Mutations in a nanobody modelled against a sigma-70 region 4 domain

The starting design was a nanobody (VHH) of 125 residues that had no well-defined position on its target, an RNA polymerase sigma-70 region 4 domain-containing protein. All structures and binding outcomes here were computed by structure prediction, and none was measured.

Target sequence: MKANKYTVPFIVSLIQNKDKIGESRFYKADLSACDILIDLDTILEKANLTAKQQYILENCWIKGYTQDEVAKKLGITQQMCVKHCNAIKKKIERVLMDMGEIM

Starting nanobody sequence: QVQLVESGGGSVQAGGSLRLSCAASGSTFGIYIAGWFRQAPGKEREGVAALNRVDEIPYYADSVKGRFTVSLDNAKNTVYLQMNSLKPEDTALYYCAASRIPSNEPLDPSRYEYWGQGTQVTVSA

Residues are numbered sequentially along each chain, without an antibody numbering scheme. Each design was built on and compared with the baseline, the best design up to that point.

The first design had isoleucine in place of Thr28, valine in place of Phe29 and aspartate in place of Tyr32 in CDR1, with histidine in place of Arg53 in CDR2. Predicted affinity decreased. The mutations removed aromatic surface and shifted the loops toward negative charge, but neither nanobody was placed reliably, so contacts could not explain the difference.

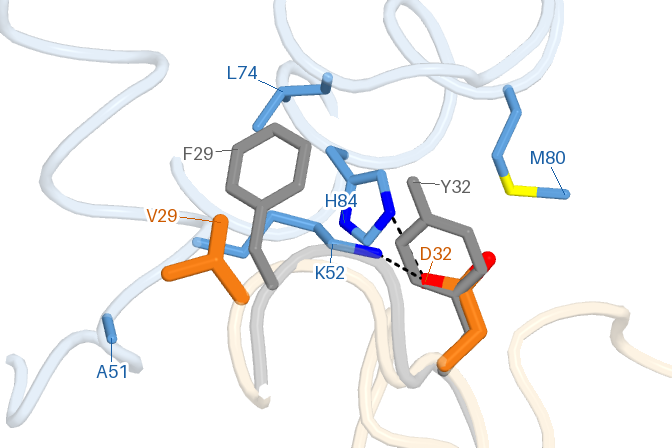
Aspartate in place of Tyr32 and valine in place of Phe29 with target Ala51, Lys52 and Leu74; in close-ups, old side chains are gray, new ones orange and target residues blue. The close-ups each come from a single predicted structure, whose polar contacts are dashed; the discussion ignores those that don't recur across predictions.

Tyrosine in place of Pro102, in CDR3, increased predicted affinity. The nanobody now took up a defined position, with the new ring against target Tyr55, a helical residue. Tyrosine offers a broader face than proline and frees the backbone, and either could have helped. This design became the baseline.

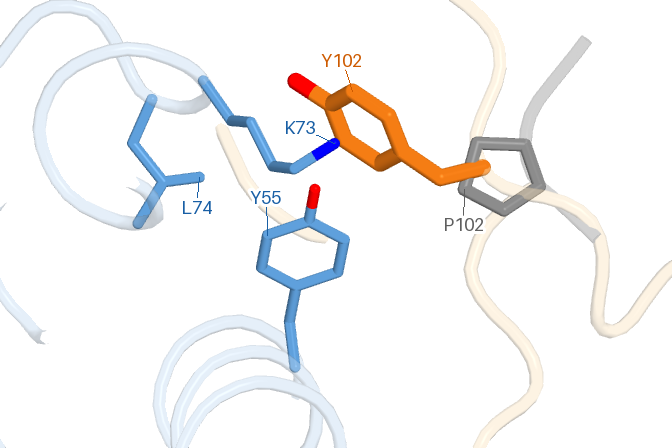
Tyrosine in place of Pro102, with target Tyr55, Lys73 and Leu74.

The next design combined tyrosine in place of both Phe29 and Gly30, threonine in place of Ile31 and arginine in place of Tyr102. It was expected to reduce affinity greatly, and its placement became uncertain. In the baseline, Phe29 lay against target Gln54 and Leu57, the Gly30 backbone hydrogen-bonded to that glutamine, and Ile31 grazed it. With these positions and the CDR3 ring all altered, no single mutation could be blamed.

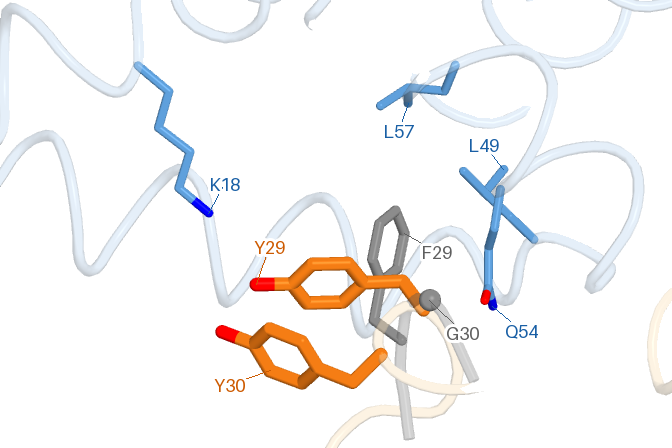
Tyrosine in place of Phe29 and Gly30, with target Leu49, Gln54 and Leu57.

With arginine in place of Tyr32, predicted affinity fell sharply and no reliable binding mode remained. The tyrosine had rested on target Gln54, Tyr55 and Glu58 and formed a hydrogen bond to the glutamate. Arginine might in principle pair with that acid, but its flexible chain was probably a poor substitute for a flat ring lying along the helix.

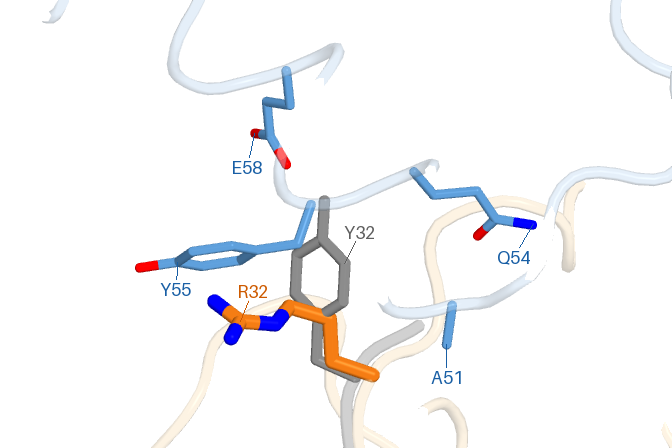
Arginine in place of Tyr32, with target Gln54, Tyr55 and Glu58.

Tryptophan in place of Val54, in CDR2, caused a large decrease in predicted affinity. The valine had nestled against target Ala51, Lys52 and Tyr55, whereas the variant found no settled position. A site that suited a compact side chain may have had no room for an indole.

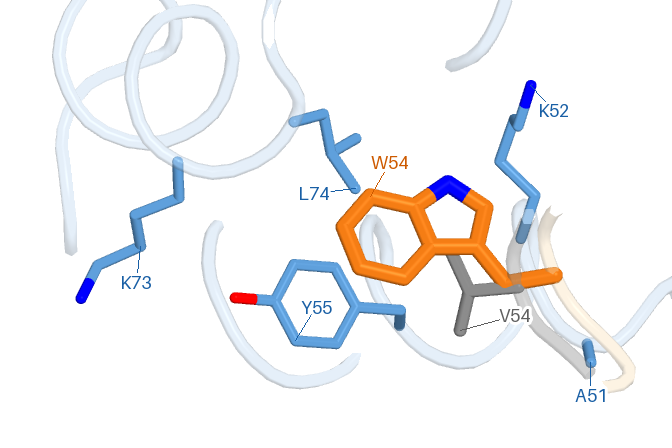
Tryptophan in place of Val54, with target Ala51, Lys52 and Tyr55.

Serine in place of Phe29, histidine in place of Gly30, glutamate in place of Val54 and phenylalanine in place of Tyr102 were together expected to reduce affinity severely. The complex was no longer well defined. Nonpolar contacts from both CDR1 and CDR2 had been given over to polar side chains, so the result said little about whether Tyr102 needed its hydroxyl.

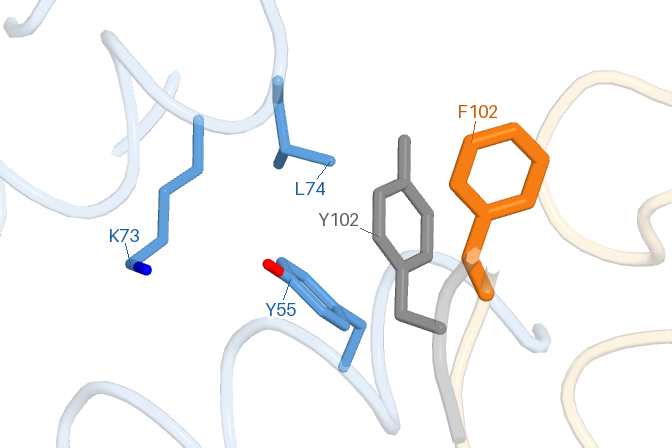
Phenylalanine in place of Tyr102, with target Tyr55, Lys73 and Leu74.

Predicted affinity dropped steeply with valine in place of Tyr32, and the nanobody lost its defined placement. Valine is too short to cover the same stretch of helix, and its side chain cannot hydrogen-bond to target Glu58. Together with the arginine result, this suggested that the site favored a ring with a polar tip.

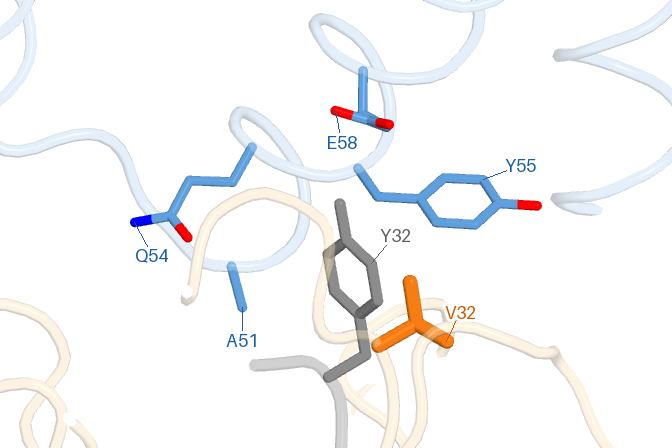
Valine in place of Tyr32, with target Gln54, Tyr55 and Glu58.

Another design had tryptophan in place of Phe29, alanine in place of Ile33, leucine in place of Asp55 and threonine in place of Ser103. Predicted affinity increased. Trp29 kept the phenylalanine's contacts with target Gln54 and Leu57 and also reached Leu44 and the loop residue Leu49. The nanobody's Leu55 brushed target Leu74, where the aspartate had made no lasting contact, and Tyr102 now met that leucine too. Positions 33 and 103 stayed clear of the target. Wider hydrophobic coverage was a plausible cause, although no mutation was tested alone. All four were carried into the new baseline.

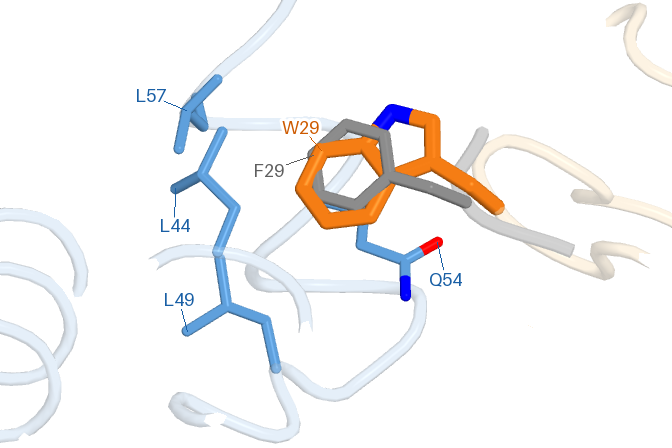
Tryptophan in place of Phe29, with target Leu44, Leu49, Gln54 and Leu57.

Arginine in place of Trp29, paired with proline in place of Tyr102, lowered predicted affinity drastically and left the binding mode unresolved. The pair removed the indole from the target's leucine patch and the phenol from target Tyr55 and Leu74. A charged group would be expected to sit poorly among leucines.

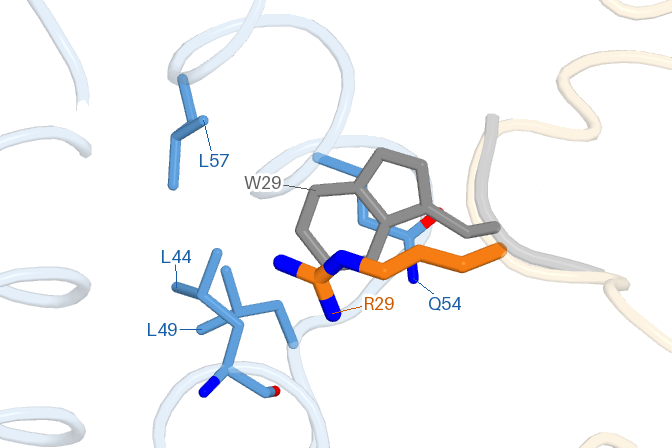
Arginine in place of Trp29, with target Leu44, Leu49, Gln54 and Leu57.

On its own, proline in place of Tyr102 decreased predicted affinity. The nanobody kept a defined position, and the proline still touched target Tyr55 but did not reach Leu74. This supported a role for the larger ring, and implied that arginine at position 29 accounted for the further loss in the preceding design.

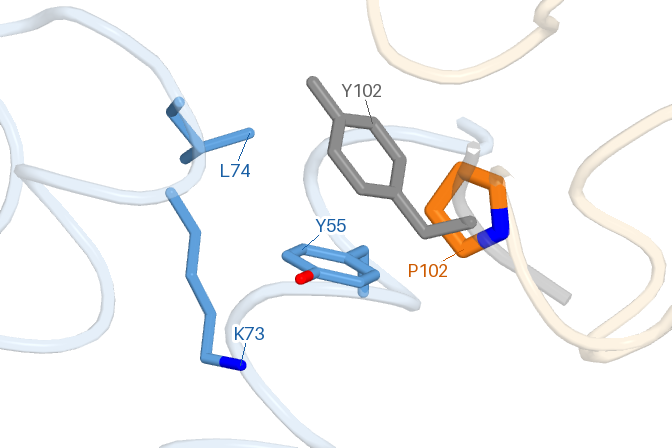
Proline in place of Tyr102, with target Tyr55, Lys73 and Leu74.

Aspartate in place of Asn104, in CDR3, left predicted affinity essentially unchanged. Neither residue engaged the target consistently, so the added charge apparently had little to attract or repel. The baseline kept its asparagine.

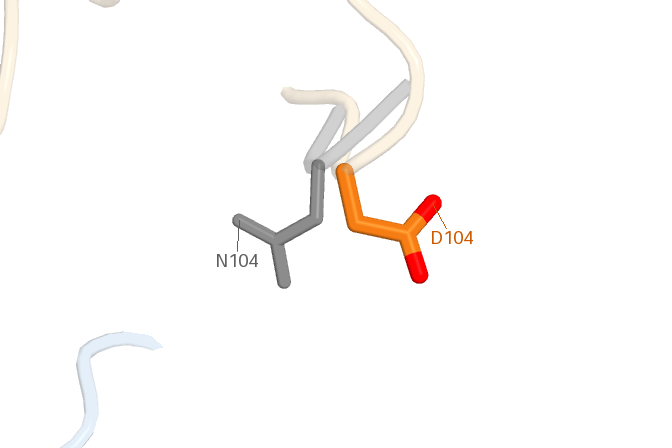
Aspartate in place of Asn104, with no target residue near enough to be drawn.

Tryptophan in place of Arg53 was expected to reduce affinity markedly. The arginine had lain against target Ala51, and the variant could not be placed with confidence. A rigid indole may have fitted poorly against the helix, though that modest contact did not fully explain so large a loss.

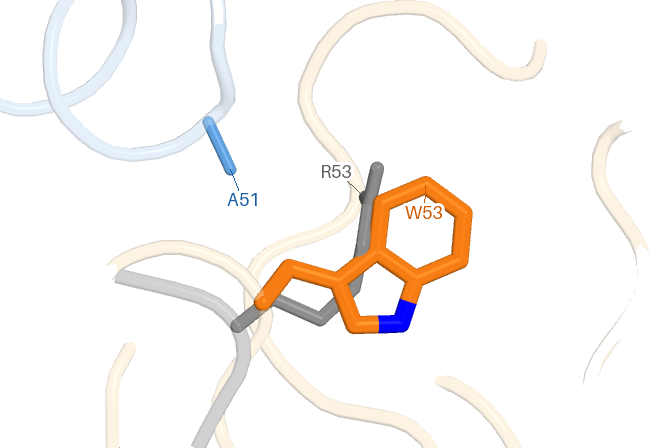
Tryptophan in place of Arg53, with target Ala51.

A design with glutamate in place of Trp29, lysine in place of Arg53, glycine in place of Leu55 and tryptophan in place of Tyr102 showed a large fall in predicted affinity. No dependable complex emerged. Charge facing the target's leucine patch was one likely cause, but the nanobody's contacts with target Ala51, Tyr55 and Leu74 were disturbed at the same time.

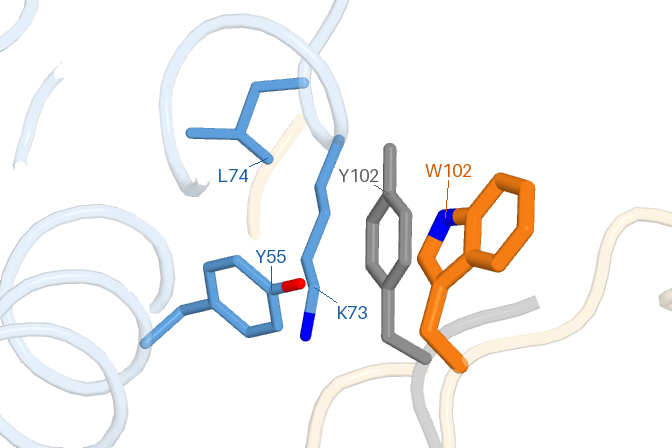
Tryptophan in place of Tyr102, with target Tyr55, Lys73 and Leu74.

With lysine in place of Tyr102, predicted affinity decreased greatly. The contacts with target Tyr55 and Leu74 gave way to an uncertain placement, which had not happened with proline alone on this baseline. Loss of the aromatic ring was therefore probably only part of the cost. Positive charge beside this largely nonpolar surface, near target Lys73, may have added to it.

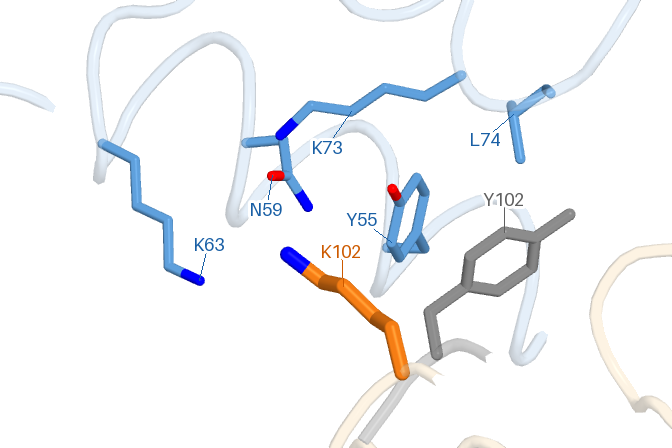
Lysine in place of Tyr102, with target Tyr55, Lys73 and Leu74.

Leucine in place of Trp29, phenylalanine in place of Tyr32, tyrosine in place of Val54 and valine in place of Leu55 were jointly expected to reduce affinity substantially. The nanobody had no clear position. Although largely hydrophobic, the set shrank the side chain on the leucine patch, deleted the hydroxyl suited to target Glu58, and added bulk beside target Lys52 and Tyr55. These effects could not be separated.

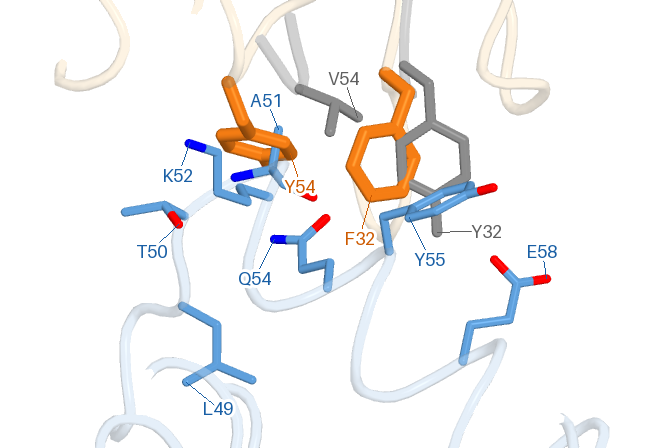
Tyrosine in place of Val54 and phenylalanine in place of Tyr32, with target Lys52, Gln54, Tyr55 and Glu58.

Proline in place of Gly30, with lysine in place of Arg53, brought a steep decline in predicted affinity and an ill-defined complex. Proline lacks an amide hydrogen and restricts the backbone, so it may have disrupted the glycine's hydrogen bond to target Gln54. Lysine preserved the charge next to target Ala51, but its own effect was not isolated.

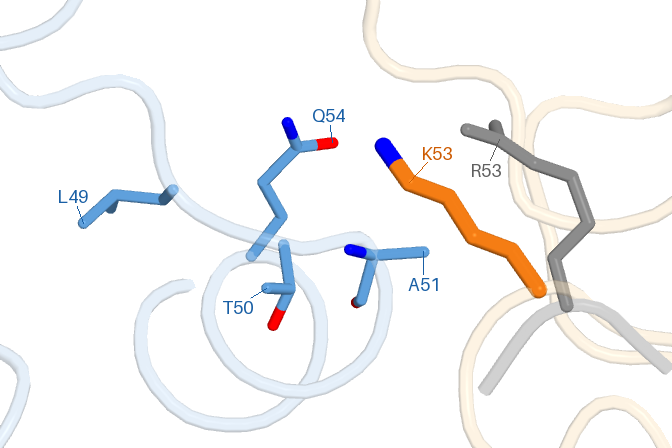
Lysine in place of Arg53, with target Leu49, Thr50, Ala51 and Gln54.

Lysine in place of Arg100 and methionine in place of Tyr112, both in CDR3, were expected to enhance affinity. Neither position made a persistent target contact before or after, so any effect was presumably indirect, perhaps through loop shape. In this model the nanobody's Leu55 sat more fully on target Leu74, and Tyr32 also hydrogen-bonded to the backbone of target Gln54. Both mutations entered the baseline.

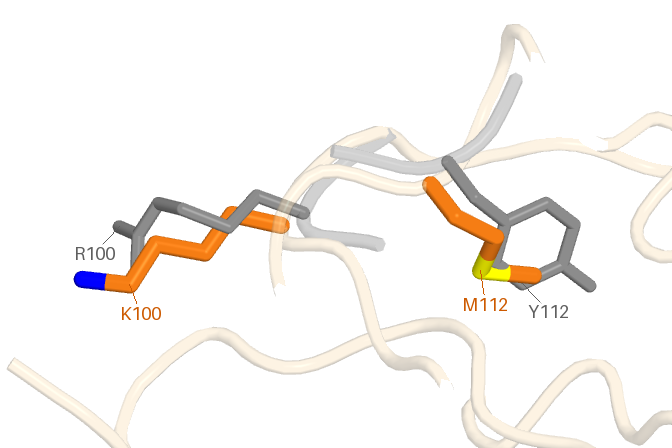
Lysine in place of Arg100 and methionine in place of Tyr112, with no target residue near enough to be drawn.

With phenylalanine in place of Thr28, methionine in place of Tyr32, aspartate in place of Arg53 and alanine in place of Leu55, predicted affinity decreased sharply. The placement was again unreliable. Thr28 had only skimmed target Gln54, but methionine could not reproduce the tyrosine's hydrogen bonds, aspartate reversed the charge beside target Ala51, and alanine offered less to target Leu74. Losing Tyr32 might have sufficed, given the earlier single mutations there.

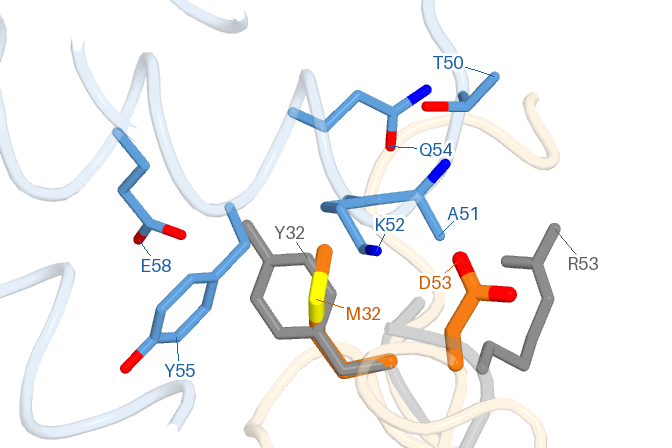
Methionine in place of Tyr32 and aspartate in place of Arg53, with target Ala51, Gln54, Tyr55 and Glu58.

The best design overall carried Trp29, Ala33, Leu55, Lys100, Tyr102, Thr103 and Met112. Its predicted affinity was far above that of the starting nanobody, although its interface was modelled with only moderate confidence.

Final nanobody sequence: QVQLVESGGGSVQAGGSLRLSCAASGSTWGIYAAGWFRQAPGKEREGVAALNRVLEIPYYADSVKGRFTVSLDNAKNTVYLQMNSLKPEDTALYYCAASKIYTNEPLDPSRMEYWGQGTQVTVSA

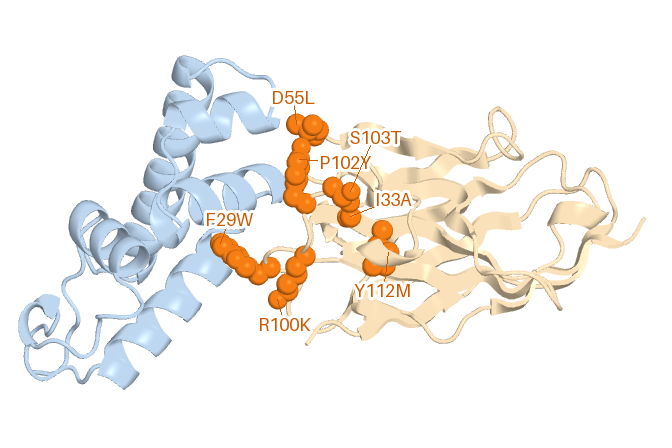
The whole final complex, with the target pale blue, the nanobody pale orange and the side chains that differ from the start as orange spheres.

The predictions favored a nanobody that covered this mostly helical surface with aromatic and nonpolar side chains, supported by hydrogen bonds to target Gln54 and Glu58. In CDR1, that meant a large aromatic residue at position 29 over target Leu44, Leu49 and Leu57, glycine at 30 with its backbone bonded to target Gln54, and tyrosine at 32 spanning target Gln54, Tyr55 and Glu58. In CDR2, it meant arginine at 53 against target Ala51, a compact valine at 54 against target Lys52 and Tyr55, and leucine at 55 on target Leu74. In CDR3, tyrosine at 102 bridged target Tyr55 and Leu74. The evidence for nanobody positions 30 and 55 came only from combined mutations. The predictions argued against positive charge at nanobody positions 29 and 102, tryptophan at 53 or 54, and any of the tested replacements for Tyr32.